# A nanobody against a Bacteroidales DUF3876 protein

The nanobody covers a surface of strands and loops on a DUF3876 domain-containing protein from Bacteroidales, where exposed aromatic and aliphatic side chains lie among charged ones. All structures here are computed, and every shift in binding is a prediction, not a measurement.

Target sequence, possibly one domain of the protein: MFSKFNITDSCSTSTDFSMREITGRWVSREGAPAIRIYRNISRKKGGIRLSLTYNNPLEVCDCTVYNVFGLHYIELYERIEITYDREQEVLHLSAFGEYVRQED

Starting nanobody: AVQLQASGGGFVQPGGSLRLSCAASGFTVSNNPMGWFRQAPGKEREFVSAIDWDEGETYYADSVKGRFTISRDNSKNTVYLQMNSLRAEDTATYYCAAQIFDSYYDKYRYYWGQGTQVTVSS

Computed backbone of the complex, before any changes:
Amino acid sequence: MFSKFNITDSCSTSTDFSMREITGRWVSREGAPAIRIYRNISRKKGGIRLSLTYNNPLEVCDCTVYNVFGLHYIELYERIEITYDREQEVLHLSAFGEYVRQED
Amino acid sequence: AVQLQASGGGFVQPGGSLRLSCAASGFTVSNNPMGWFRQAPGKEREFVSAIDWDEGETYYADSVKGRFTISRDNSKNTVYLQMNSLRAEDTATYYCAAQIFDSYYDKYRYYWGQGTQVTVSS
């Protein structure tokens, strides 16, 4: 699902949310793997990665967060779309459901 | 300097075909998402198709799936939109776009070509 895009928006944050808004640690309300969204030093590819932590057994999967004209997703056996509800501070992953930010 | 040059528009009968080209300079098309958008008179600009930088995964608006094909030629730094089975509702100005991440400012920048007109009329 692509965000609305305005022709006059030349340096746009035309995505629904910025990278700073979604970085951090996120926990599932329903027992899906915990996630961490973070920046790396790769300048060419947007620099945003997502790691999932599975338990029993402990396993960490790390992947690229893609942004294609406002469509944010990761690739794990299937495309998992990412959306963010800024007002409620809830991150939605299509295959894993709702996540809330884990406070320090 | 980032530049996008769209071409290949024209007048065509319903059911016909056209191929649009978007020649890019100042960046590498295979390293950035590239897309096509269109705008009919009195309407907002709408998404048509995109091709991702990684494995070249493609995306299409529902209204064009099965009829349009986006592709790229990395040796010519050019993106194409093959439009088949054209309909009157496909009449619009078509714009090529690039999404380029600016790591110094932590933001995406969007660059647009000049439009190329596609007119489908019986």

Numbering is sequential along each chain, with no antibody scheme. Each variant edits the working design, the best nanobody so far.

## CDR3 and the aromatic patch under CDR2

Variant 1 makes A97->F and K107->W in CDR3. A97 rests on target F69, while K107 grazes target C11. The pair is predicted to be damaging, and no reliable pose emerges. Phenylalanine may crowd F69, though neither edit is tested alone.

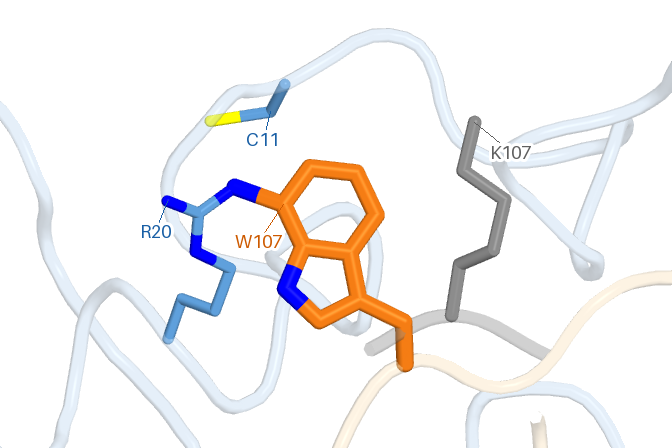
K107->W near target C11 and R20, with the old side chain gray, the new one orange and target residues blue. The close-ups each come from a single predicted structure, whose polar contacts are dashed; the text counts only contacts that most of the models share.

Variant 2 makes S103->D at a CDR3 position that brushes target R43. Predicted binding is about unchanged, so the edit is tolerated but not kept. The aspartate forms a salt bridge with target R39, perhaps too exposed to add much.

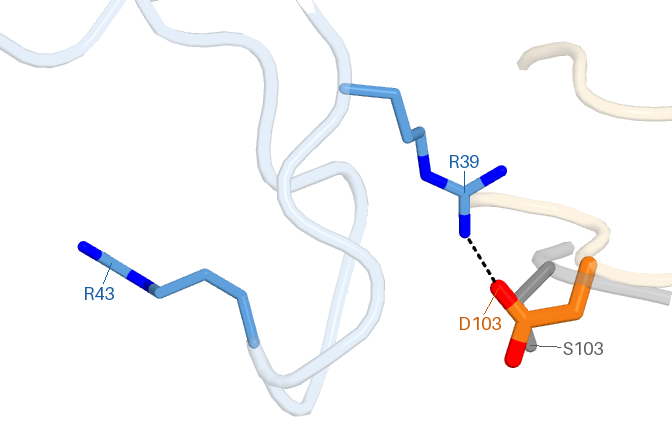
S103->D with target R39 and R43.

Variant 3 makes Y59->F in CDR2. The tyrosine lies against target F2, V68, L71, Y73 and R79, and hydrogen-bonds to Y73. The edit is predicted to be advantageous and is carried forward. Phenylalanine keeps the packing without the hydrogen bond, suggesting that the ring is what matters on this largely hydrophobic patch.

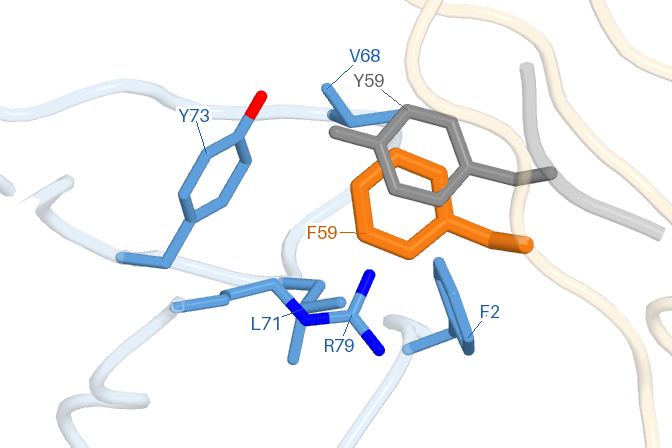
Y59->F among target F2, V68, L71, Y73 and R79.

## Around target F69 and Y66

Variant 4 combines Q99->F and Y110->I in CDR3. Q99 hydrogen-bonds to the backbone of target N67 and F69. Y110 lies across target F5, S12, T13, S14 and F69, with a main-chain bond to S12. The combination is predicted to be very harmful, with no dependable pose. Phenylalanine cannot replace the amide's hydrogen bonds and isoleucine covers less surface, so either may contribute.

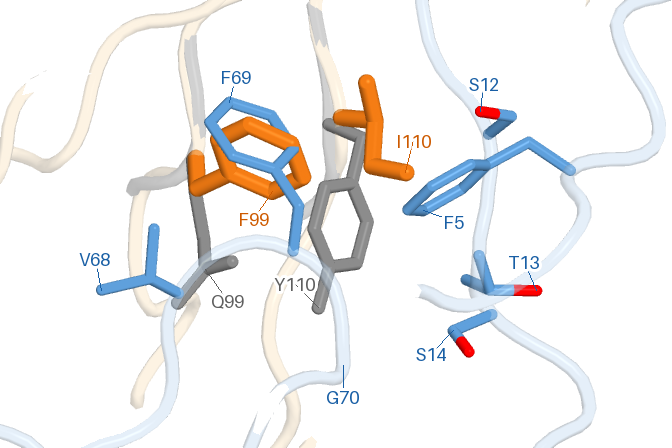
Y110->I and Q99->F, overlaid on the working design's pose, near target F5, S12 and F69.

Variant 5 makes P33->D in CDR1, E57->D in CDR2 and Q99->D. P33 touches target V68 and F69, E57 pairs with target R79 beside the like-charged E75, and Q99 holds the target backbone. These edits are predicted to be harmful. D33 gains a salt bridge to target K45 but leaves F69, D57 loses R79, and D99 loses the N67 bond. The losses seem to outweigh the gain.

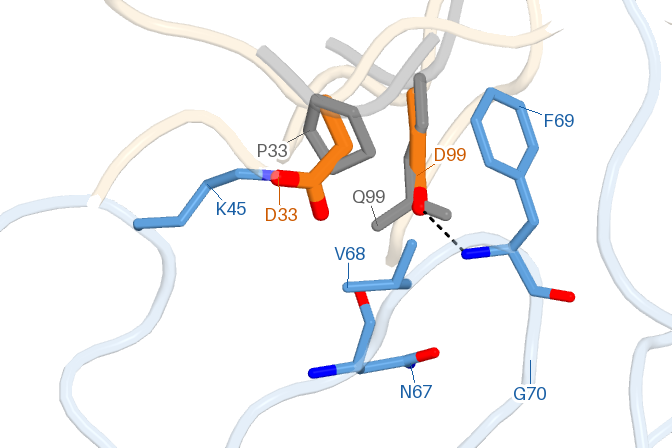
Q99->D and P33->D near target K45, N67, V68 and F69.

Variant 6 edits CDR2 with A50->E, D54->F and E57->R. A50 sits against target F69, D54 hydrogen-bonds to target Y66, and E57 lies by target E75 and R79. The predicted effect is severely damaging, and the nanobody cannot be placed reliably. Burying a charge against F69 and losing the Y66 bond are plausible causes.

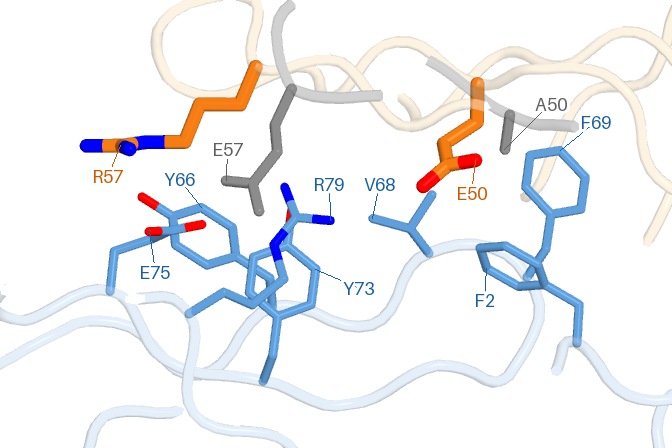
E57->R and A50->E near target Y66, F69, E75 and R79.

Variant 7 pairs D52->M with Y110->S. In CDR2, D52 touches target V68 and hydrogen-bonds to Y73, while Y110 spans target F69 and the N-terminal loop. This is predicted to be highly damaging, leaving the pose uncertain. Serine may be too short to cover that surface, although methionine could share the blame.

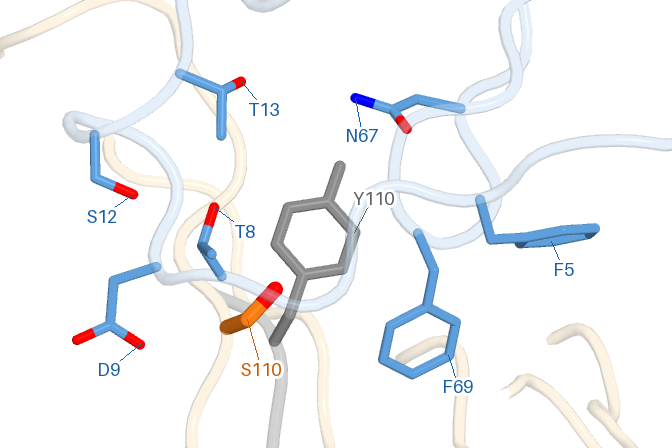
Y110->S near target F5, S12, T13 and F69.

Variant 8 makes D52->E, Y108->N and Y110->Q. D52 and Y110 sit as just described, and Y108 in CDR3 touches target N67 and bonds to the backbone of target K45. The set is predicted to be harmless, with no gain, and is not kept. E52 and N108 make only faint contact, but Q110 touches target F69 and I7 and bonds to the I7 backbone. These contacts may compensate for the missing ring.

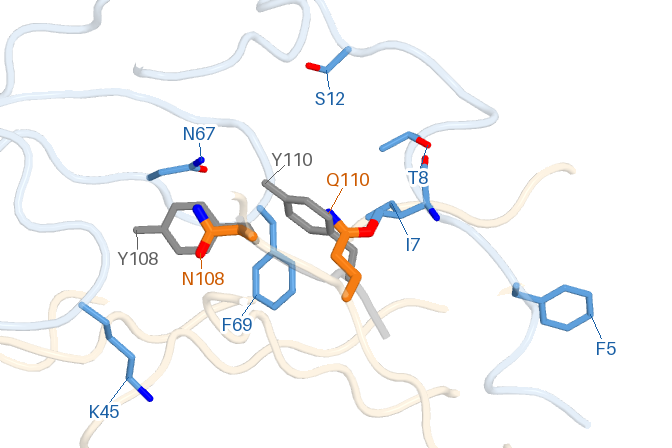
Y110->Q and Y108->N near target I7, K45, N67 and F69.

Variant 9 makes F59->Y on the patch around target Y73, and Y110->A over the target's N-terminal loop. Together they are predicted to be very damaging, and no trustworthy complex results. The first reverses a favorable edit, and alanine probably removes most of the packing at 110.

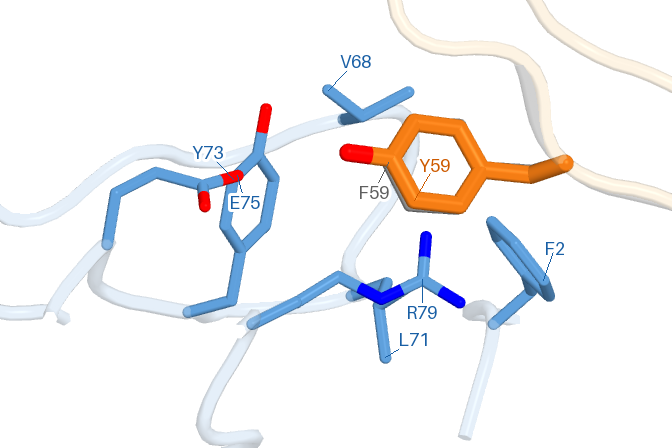
F59->Y, overlaid on the working design's pose, near target F2, V68, L71 and Y73.

## The charged rim

Variant 10 makes N31->D in CDR1 and Y108->L. Both old residues hydrogen-bond with target K45, and Y108 also touches target N67. The pair is predicted to be helpful and enters the working design. D31 keeps its backbone bond, while L108 only skims N67. The contacts do not explain the gain, though an acid near K45 may help.

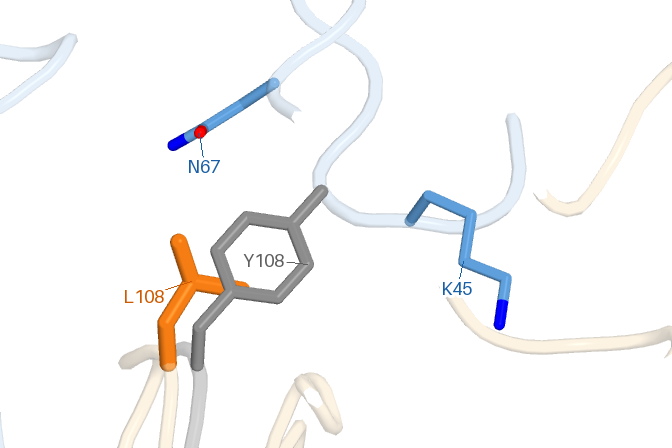
Y108->L with target K45 and N67.

Variant 11 reverses charges with E57->R and K107->D. E57 pairs with target R79 but sits near E75, and K107 has no steady partner. The result is predicted to be advantageous, and both edits stay. R57 lies on target Y66 and Y73 and forms a salt bridge with E75, despite nearby R79. D107 pairs with target R20. Better charge matching at either site could account for the gain.

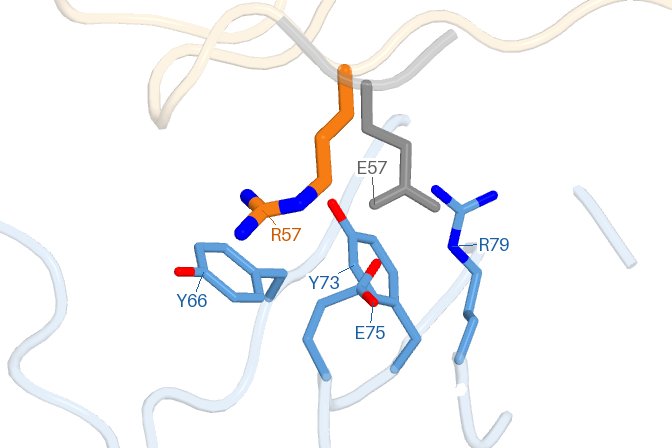
E57->R among target Y66, Y73, E75 and R79.

## Target N67 and its neighbors

Variant 12 makes A50->W and D52->W, replacing side chains that meet target F69, and V68 and Y73, respectively. It is predicted to be severely harmful, with no convincing pose. The tryptophans probably need more room than this spot offers.

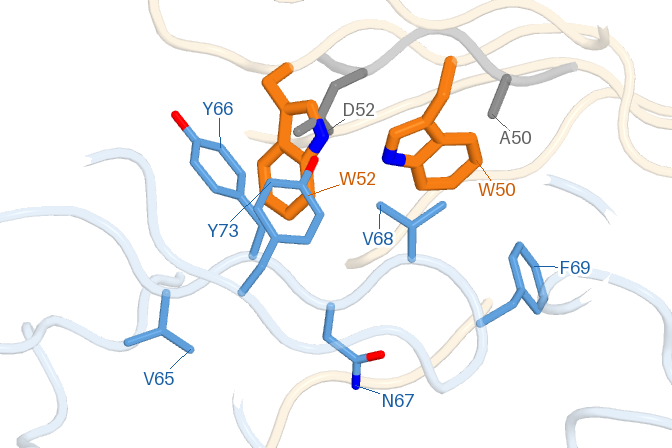
D52->W and A50->W near target N67, V68, F69 and Y73.

Variant 13 makes P33->N, F59->Y and L108->Y. P33 rests on target V68 and F69, F59 covers the hydrophobic patch, and L108 grazes target T13 and N67. The set is predicted to be helpful and becomes the working design. N33 bonds to the backbone of target N67, Y59 regains its bond to Y73, and Y108 meets M19 and N67. Binder Q99 gains another bond to N67, while binder D52 loses its contacts. Since phenylalanine was favored at 59 in isolation, the gain may come from the network around N67.

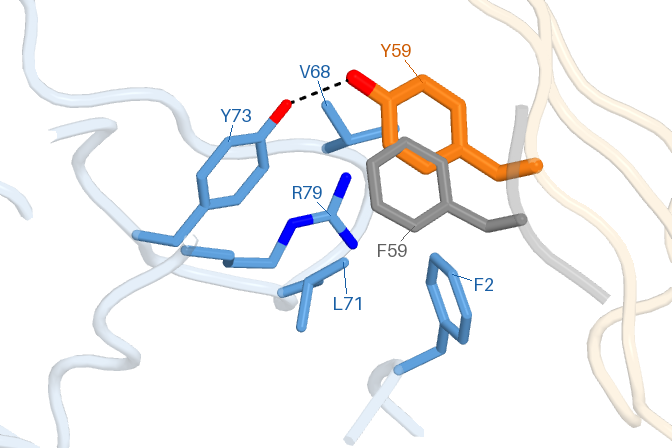
F59->Y among target F2, V68, L71, Y73 and R79.

Variant 14 joins A50->W, against target F69, with Y105->D in CDR3, where the backbone bonds to target R20. The prediction is strongly damaging, and the pose is unresolved. Every variant that enlarges A50 fares badly, which suggests a tight space, though each carries other edits.

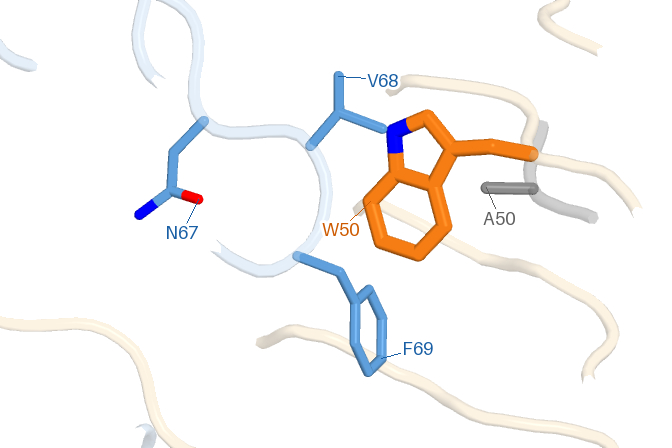
A50->W near target N67, V68 and F69.

Variant 15 makes D54->F and, in CDR3, Y111->M. D54 hydrogen-bonds to target Y66, and Y111 touches target C11. This is predicted to be very harmful. F54 meets Y66 without the bond, M111 has no stable contact, and the pose shifts, loosening binder Y110 from the target's N-terminal loop. Either old residue may help hold the nanobody in position.

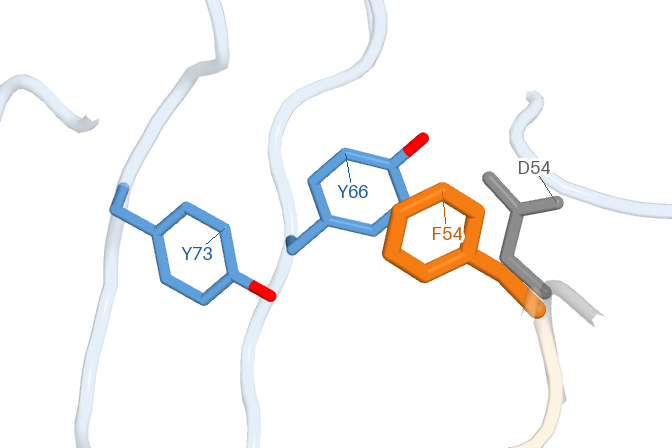
D54->F with target Y66 and Y73.

Variant 16 makes N33->F and Y110->V. N33 bonds to the backbone of target N67, and Y110 covers target F5, S12 to S14 and F69. The edits are predicted to be highly damaging. F33 touches V68 and F69 but loses the bond, and V110 keeps F5, F69 and the S12 main-chain bond but no longer reaches T13 or S14. The added hydrophobic contact apparently cannot repay these losses.

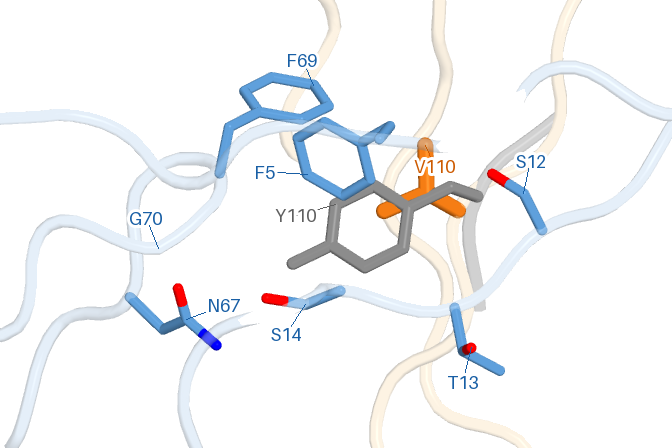
Y110->V near target F5, S12, T13, S14 and F69.

## The whole interface

The best design is variant 13, predicted to bind far better than the start, with a confidently modelled interface. Its net edits are N31->D, P33->N, E57->R and K107->D.

Final nanobody: AVQLQASGGGFVQPGGSLRLSCAASGFTVSDNNMGWFRQAPGKEREFVSAIDWDEGRTYYADSVKGRFTISRDNSKNTVYLQMNSLRAEDTATYYCAAQIFDSYYDDYRYYWGQGTQVTVSS

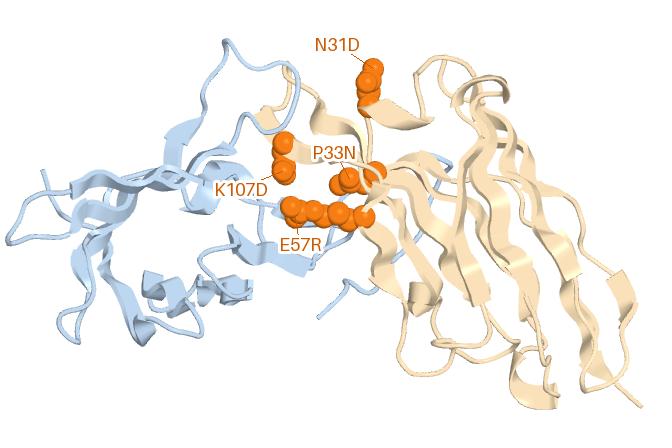
The final complex, with the target pale blue, the binder pale orange and side chains that differ from the start as orange spheres.

The predictions favor a binder that encloses target F69 with small side chains at 50 and 97, and bonds to the neighboring backbone through amides at 33 and 99. They favor an aromatic ring at 59 on the hydrophobic patch, aspartate at 54 against target Y66, and tyrosines at 110 and 111 along the target's N-terminal loop, although glutamine at 110 is tolerated in one combination.

At the rim they favor acids at 31 and 107 and arginine at 57. In the final model, D31 pairs with target K45, while R57 and D107 touch the target without their earlier salt bridges, so those pairings are less certain.

Most of these preferences are inferred from combined edits. They argue against bulk or charge at 50, bulk at 97, short or aliphatic side chains at 110, and trading the hydrogen bonds at 33, 54 or 99 for hydrophobic rings.